# Reading a nanobody interface on a bacterial S24/S26 peptidase domain

Near the end of this target, a single arginine sits among phenylalanines on a helix, a positive charge in a greasy neighborhood. A binder here has to satisfy both. The target is a Peptidase S24/S26A/S26B/S26C domain-containing protein from a Halobacteriovoraceae bacterium, and the binder is a nanobody. The structures and binding changes described here were all computed by a model; none was measured.

Target: MKITKEEFNKIKSNFKKPRQVKILTGSMDPFIKAGDRVTIRPFNSEDLKEFDTIVFWQDDKLICHFLYKKEVRSDSLVYHTKGLNSKELDSPVNEEQILGVVTAPTLPSWKKFLMRFIF

Starting nanobody: EVQLVESGGGLVQPGGSLRLSCAASGRTFSRYDFGWFRQAPGKGRELVASISHDGRIIYYPDSVEGRFTISRDNAKRMVYLQMNSLRAEDTAVYYCAARIADDIYDPKIYWGQGTQVTVSS

This is the structural model for those sequences.
Amino acid sequence: MKITKEEFNKIKSNFKKPRQVKILTGSMDPFIKAGDRVTIRPFNSEDLKEFDTIVFWQDDKLICHFLYKKEVRSDSLVYHTKGLNSKELDSPVNEEQILGVVTAPTLPSWKKFLMRFIF
Amino acid sequence: EVQLVESGGGLVQPGGSLRLSCAASGRTFSRYDFGWFRQAPGKGRELVASISHDGRIIYYPDSVEGRFTISRDNAKRMVYLQMNSLRAEDTAVYYCAARIADDIYDPKIYWGQGTQVTVSS
């Protein structure tokens, strides 16, 4: 499903409370499968941590991937994301592209610990 | 940055034991998560043990659980791998690995040079 930048900006500006969204791809399988519904909350840039799962707009679609790395550029943050099944990072994500943070399902702390060595 | 030097590898008979040591130098030891990896000829690196910076999370894969024990000594800046009931399939080069816990700005893994473990009659 194609989402224009204008449509995304409207969706983001209206997103004030947690809601469920349906994930259409398998890039996070088996953690999140195609067809799964996930709960997301509005984005706050100061709260993001390693291997949080975020939903962001890129290439006319919403993408649900892990946060891998933050990078400071002048006075702004650039976010580097990666799918569970990907060998490469996604194209960099600016704050304005981020819709929200997945709050269900979540990875337990021990899995995040393990992923630091193997992902 | 941290530098890692493994020691304690060698030749051992099946059923025997070895203790590997990893000396860590450089920045604050207590901020690092540590792991032991191994690599047999023609295979990729395999995680065989890991321990969190505070020692509260420890992981072993099924292939070594019950036989291998990871530990850390913050005062001596050492990480250990006690390997018991060794089998021929444990033959590999063993690497110590370190990563600063929860550092989303620099998710770099530091590696040692490796130490050879050979399990043979």

Numbering runs sequentially along each chain, not by an antibody scheme. The arginine is target R116, flanked by F113 and F117. In the starting model, the nanobody's CDR1 and CDR2 lay mainly against this helix, while CDR3 reached across to target loop residue E50 and the strand around K70. Each mutant below was built on the best design so far.

## 1. D33N

D33N, applied to this binder, was predicted to yield a much looser binder of the target, so the starting design was kept. D33, in CDR1, had rested on target F113 and F117 and formed a salt bridge with R116. Asparagine is nearly the same size but carries no charge, so losing that salt bridge is the likely cause. The model did not settle on a reliable placement for N33, so its own contacts cannot be read.

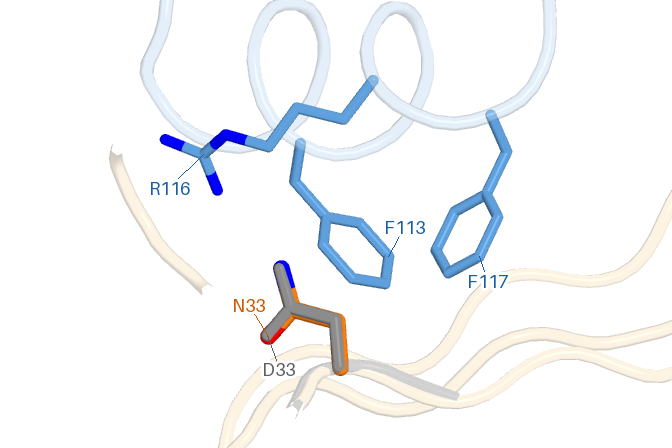
Close-up of D33N laid onto the earlier design's pose, with the old side chain in gray, the new one in orange and target residues F113, R116 and F117 in blue. Here and below, any dashes link polar atoms that lie close in one sampled model; a bond that most other predictions lack is treated as absent in the text.

## 2. I109L

Under I109L, the predicted affinity of this binder moved upward, and the mutant became the best design so far. Residue 109 lies in CDR3, against target F117. Both the old isoleucine and the new leucine made that contact, so the contact list alone does not explain the gain. The two side chains are equally greasy but branch differently, and leucine's shape may simply suit the ring better.

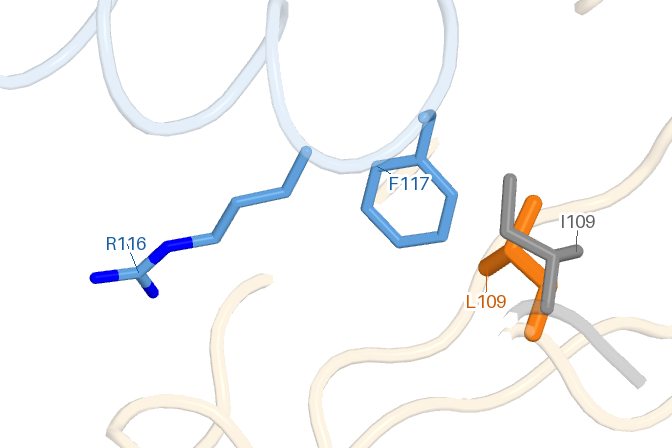
Close-up of I109L beside target residues R116 and F117.

## 3. S50Y, S52R, Y105F and L109D

Incorporating S50Y, S52R, Y105F and L109D together was predicted to reduce affinity greatly, and the mutant was dropped. In CDR2, S50 had touched target F113 and F117, and S52 had touched F113. In CDR3, Y105 had packed against K70, V72 and L77, and L109 against F117. No dependable pose emerged for the mutant. The four changes cannot be separated, though placing a charged aspartate where leucine had met F117 may have contributed.

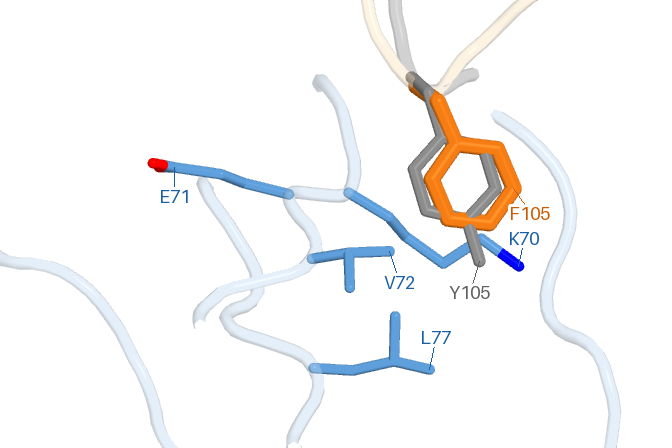
Close-up of Y105F, with target residues K70, E71, V72 and L77.

## 4. R99W, I104L, Y105G and P107S

Versus the best design so far, the mutant carrying R99W, I104L, Y105G and P107S was probably a far weaker binder, and it was not carried forward. All four changes fell in CDR3. R99 had paired with target E50 while lying close to the like-charged R116. I104 had packed among K49, E50, L67, K69 and K70, with a backbone-to-backbone hydrogen bond to K70. Y105 had covered K70, V72 and L77, and P107 had lain on Y68 and K69. The mutant's placement was too uncertain to interpret, but the set removed a charge and much side-chain bulk, a plausible joint cost.

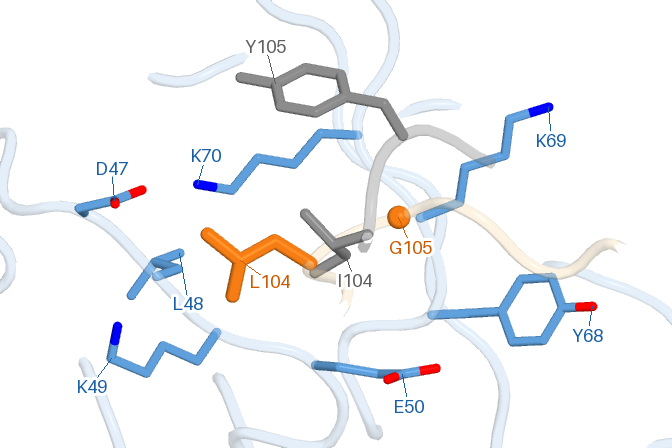
Close-up of I104L and Y105G laid onto the earlier design's pose, with target residues D47, L48, K49, E50, Y68, K69 and K70.

## 5. I51N, I104Y, Y105V and P107W

I51N, I104Y, Y105V and P107W, applied together to this binder, were predicted to yield a much looser binder of the target; the best design so far stayed in place. I51, in CDR2, had only grazed target F113. The other three positions formed the CDR3 surface that lay over the strand residues and E50. Two of the changes put larger aromatic rings there, which may have crowded a surface already filled by I104 and P107. With four changes and no trustworthy pose, that remains a guess.

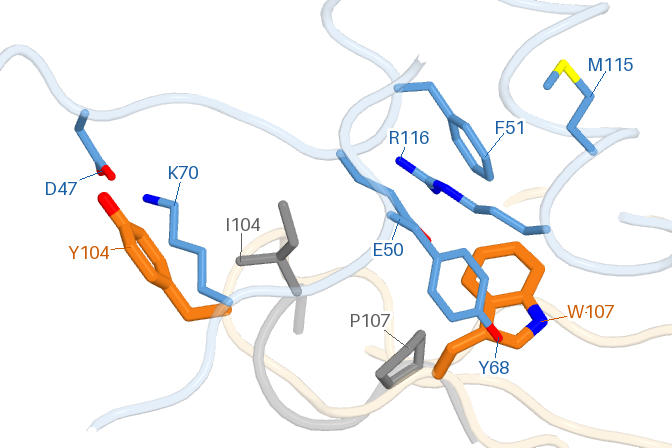
Close-up of I104Y and P107W laid onto the earlier design's pose, with target residues D47, E50, F51, Y68, K70, M115 and R116.

## 6. L109Y

Under L109Y, the predicted affinity of this binder moved sharply downward, and leucine was retained. This time the mutant's contacts could be read, and on paper they looked richer. Y109 still packed on target F117, added contact with R116, and its side chain formed a hydrogen bond to the backbone of R116. The added contacts evidently did not pay for the change in the model. Tyrosine is bulkier and more polar than leucine, and may fit poorly here.

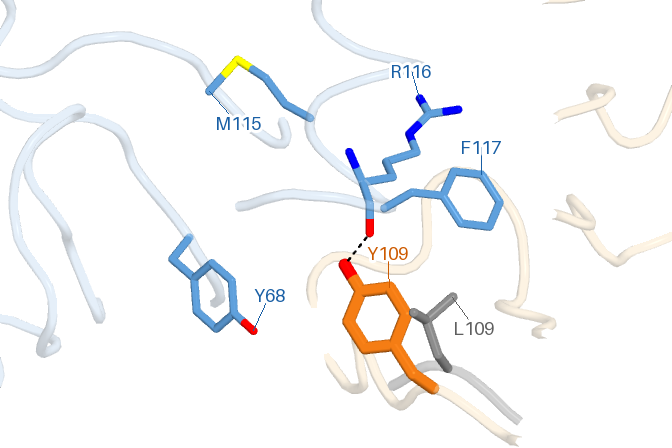
Close-up of L109Y, with target residues Y68, M115, R116 and F117.

## 7. S50D

Incorporating S50D was predicted to reduce affinity greatly, and the change was discarded. S50, in CDR2, is small and had sat against both F113 and F117 of the target. Aspartate brings a full negative charge to that greasy surface, a likely penalty unless a positive partner compensates. The model gave no reliable pose in which to look for such a partner.

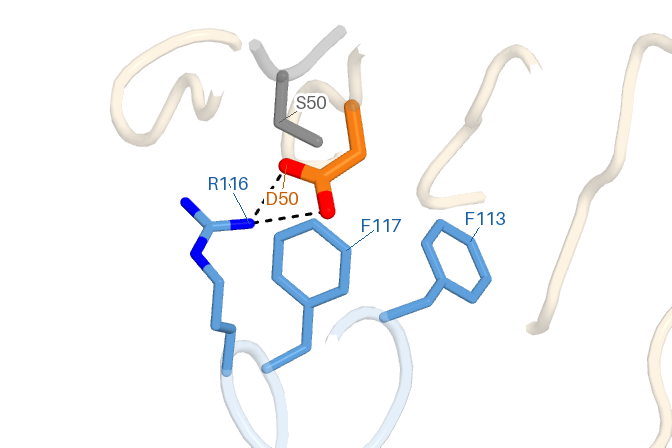
Close-up of S50D, with target residues F113, R116 and F117.

## 8. R31D, G55S, I104L and K108R

Versus the best design so far, the mutant with R31D, G55S, I104L and K108R was probably an equally good binder, and the best design was left unchanged. R31, G55 and K108 had no lasting contact with the target, and neither did their replacements. At position 104, leucine kept the backbone hydrogen bond to target K70 and most of the packing, exchanging K69 for L48. That near-complete overlap fits the flat result, although small opposing effects could also be hidden in the group.

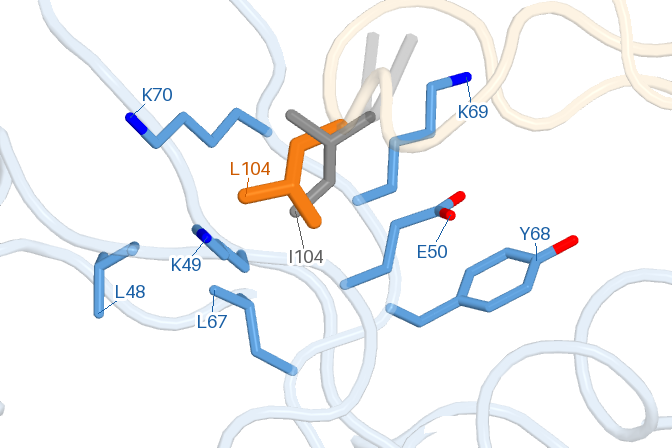
Close-up of I104L, with target residues L48, K49, E50, L67, Y68, K69 and K70.

## 9. D33R

D33R, applied to this binder, was predicted to yield a much looser binder of the target, and D33 was kept. The aspartate had paired with target R116 while resting on F113 and F117. Arginine reverses the charge and would set positive against positive, so repulsion is the natural inference. The mutant's own pose was not clear enough to confirm it.

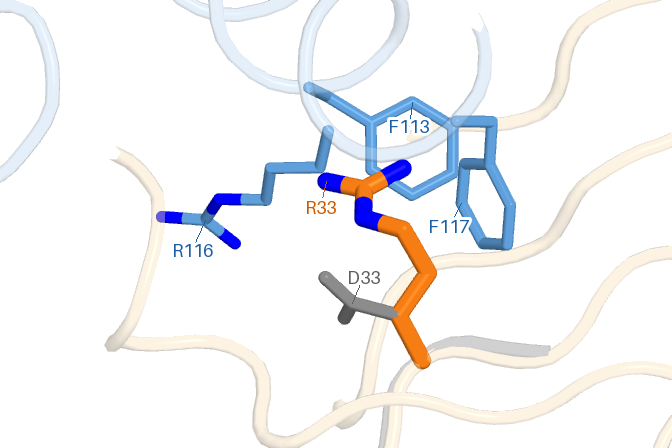
Close-up of D33R laid onto the earlier design's pose, with target residues F113, R116 and F117.

## 10. F34Y, S52I, I104W and Y105W

Under F34Y, S52I, I104W and Y105W, the predicted affinity of this binder moved far downward, and none of the four was kept. F34, in CDR1, had only brushed target F117, and S52 had packed on F113. I104 and Y105 had covered the strand side of the site. Two neighboring tryptophans are a large increase in bulk for that part of CDR3, and may not fit. The changes were not tested separately, and the modelled placement was unreliable.

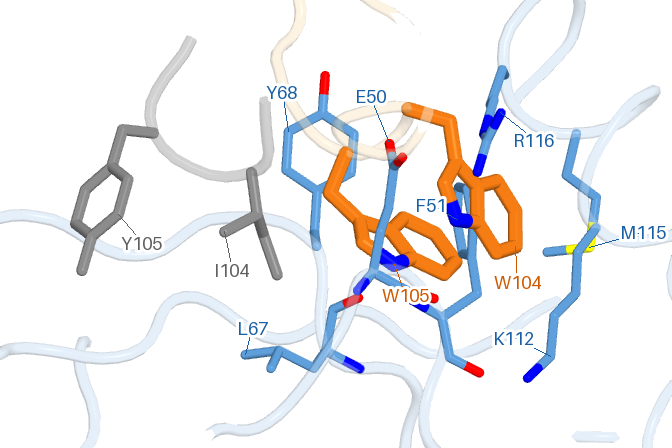
Close-up of I104W and Y105W laid onto the earlier design's pose, with target residues E50, F51, L67, Y68, K112, M115 and R116.

## 11. D103G

Incorporating D103G was predicted to boost affinity, and the mutant became the best design so far. D103, in CDR3, had made no lasting contact; G103 lightly touched target E50. The gain came even though the neighboring D102 lost its salt bridge with R116. One possible reason is that removing a negative charge near the acidic E50 eased repulsion.

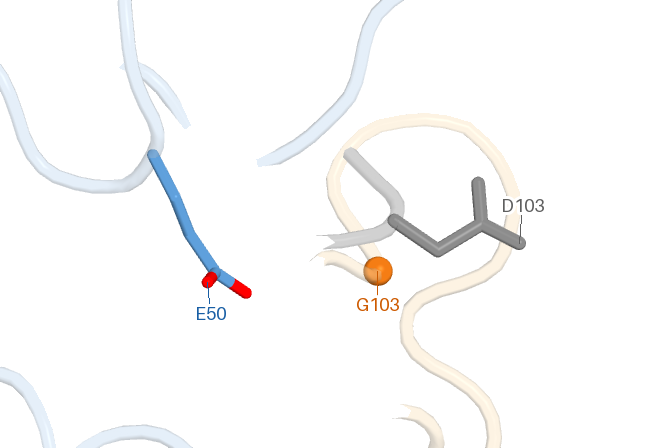
Close-up of D103G beside target residue E50.

## 12. D33N

Versus the best design so far, the D33N mutant was probably a far weaker binder, and aspartate stayed. This was the same change as in the first trial, now made alongside L109 and G103, and here the pose could be read. N33 still packed on target F113 and F117, but the salt bridge with R116 was gone. Lesser contacts from I57 to S109 and from Y105 to L77 also disappeared. The lost charge pairing is the likeliest main cause.

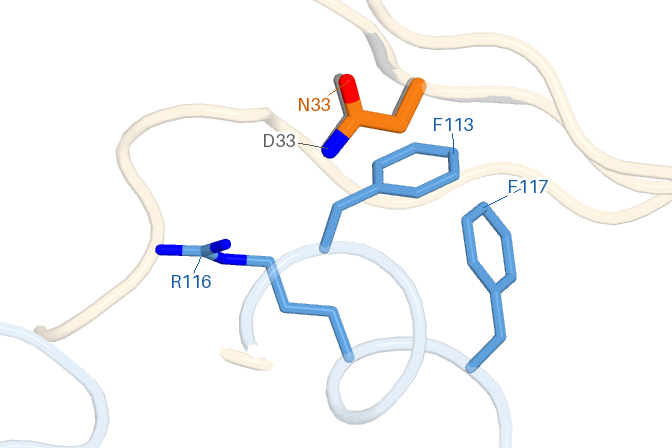
Close-up of D33N in the later background, with target residues F113, R116 and F117.

## 13. I104L

I104L, applied alone to this binder, was predicted to yield a looser binder of the target, so isoleucine was kept. L104 preserved the packing on K49, E50, L67, K69 and K70, and the backbone hydrogen bond to K70. The only listed loss was Y105's contact with target L77, which is thin evidence for a cause. The same change had been neutral within a group before D103G was adopted, so its effect may depend on its surroundings.

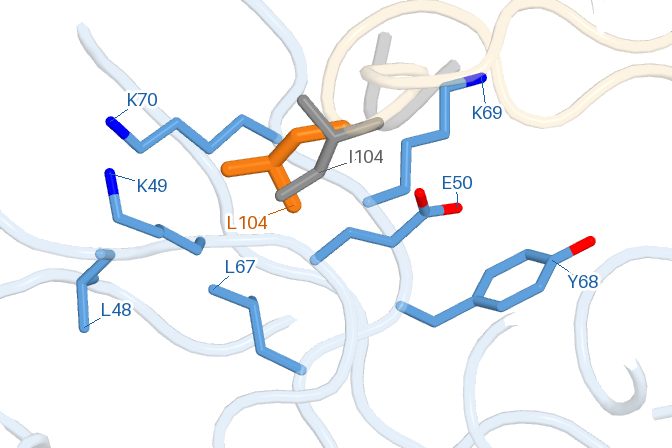
Close-up of I104L in the later background, with target residues L48, K49, E50, L67, Y68, K69 and K70.

## 14. Y59L, I104M, P107V and L109F

Under Y59L, I104M, P107V and L109F, the predicted affinity of this binder moved downward, and the group was set aside. L59, in CDR2, kept target L114 and added W110 and F113. In CDR3, M104 lost K69 but kept the backbone bond to K70, V107 still covered Y68 and K69, and F109 added R116 to F117. I57 lost its contact with S109. On balance the contacts do not explain the decline, and no single change can be blamed.

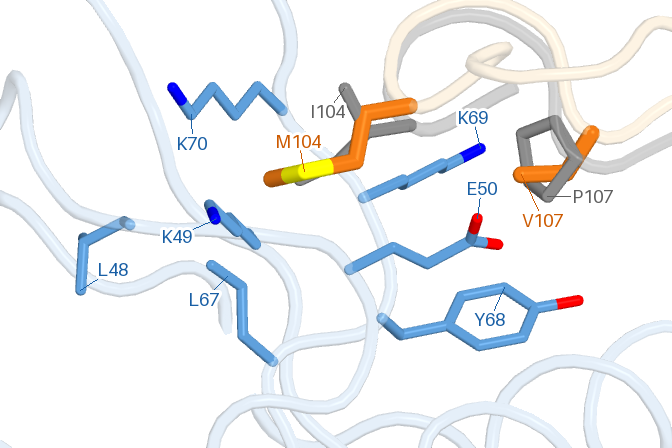
Close-up of I104M and P107V, with target residues L48, K49, E50, L67, Y68, K69 and K70.

## 15. Y59V, A97F, R99L and Y105E

Incorporating Y59V, A97F, R99L and Y105E was predicted to reduce affinity greatly, and the best design so far stood. Y59 had packed on target L114, A97 had barely met F117, and Y105 had covered K70 and L77. R99 had paired with E50. Leucine cannot make that salt bridge, which may be part of the cost, but the changes came together and gave no dependable pose.

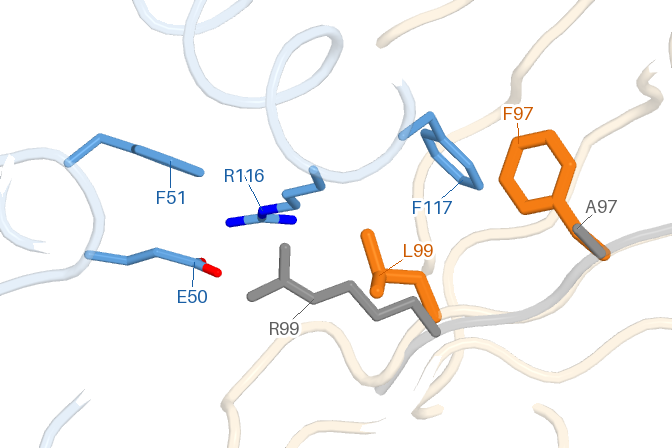
Close-up of R99L and A97F laid onto the earlier design's pose, with target residues E50, F51, R116 and F117.

## 16. R31D, D33E, I57M and I100L

Versus the best design so far, the mutant with R31D, D33E, I57M and I100L was probably the stronger binder, and it was carried forward. E33 kept everything D33 had done: packing on target F113 and F117, and the salt bridge with R116. M57, in CDR2, held S109 and F113 but gave up W110. Positions 31 and 100 had no lasting contact before or after. Elsewhere, R99 gained F117, and G103 gained a hydrogen bond from its backbone to E50. Those gains may have helped, but the contributions cannot be divided among the four changes.

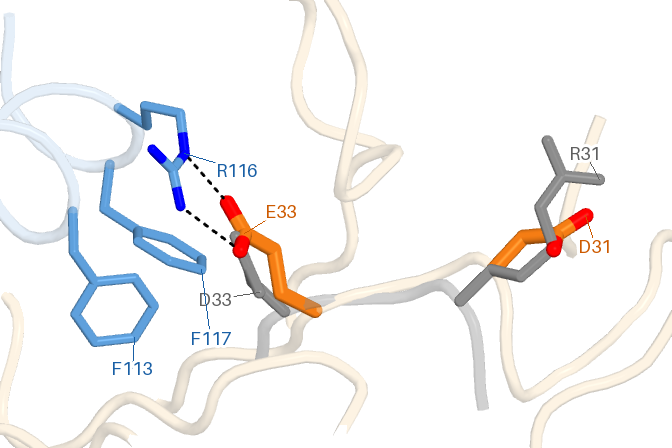
Close-up of D33E and R31D, with target residues F113, R116 and F117.

## The design after the last trial

This last mutant was the overall best, predicted to bind far more strongly than the starting nanobody. It carries R31D, D33E, I57M, I100L, D103G and I109L.

Final nanobody: EVQLVESGGGLVQPGGSLRLSCAASGRTFSDYEFGWFRQAPGKGRELVASISHDGRMIYYPDSVEGRFTISRDNAKRMVYLQMNSLRAEDTAVYYCAARLADGIYDPKLYWGQGTQVTVSS

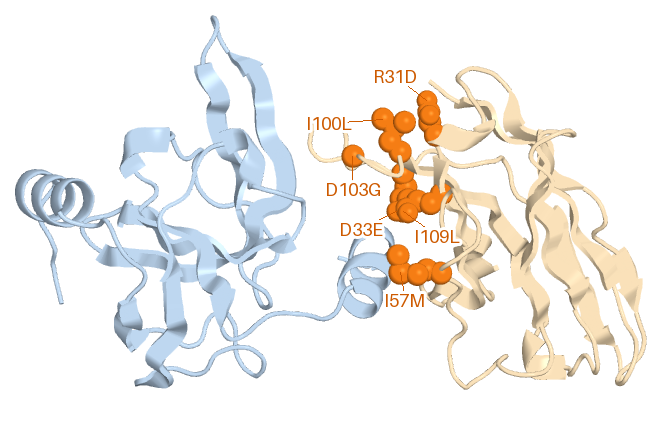
The whole final complex, with the target in pale blue, the binder in pale orange and the side chains that differ from the start shown as orange spheres.

## What this target wants from a binder

The predictions favor an acid at binder position 33, where it can pair with target R116 while lying against F113 and F117. Neutral asparagine and positive arginine were each costly there on their own, while glutamate was accepted within an improved group.

At position 109, facing F117, they favor leucine. It beat isoleucine directly, and tyrosine was much worse despite extra contacts; phenylalanine and aspartate appeared only in losing groups. Position 50 favors small serine, since aspartate alone was costly and tyrosine failed only in company.

Against the strand around K70, isoleucine at 104 is the safer choice. Leucine ranged from neutral in a group to worse alone, and larger replacements were tried only in losing groups. Near E50, glycine at 103 was preferred to aspartate. Keeping R99 to pair with E50 is sensible but was never tested in isolation.

The main things to avoid are losing the acid opposite R116 and placing an unpaired charge against the phenylalanines. Wholesale rebuilding of CDR3 also fared badly, although which of its changes did the harm remains unresolved.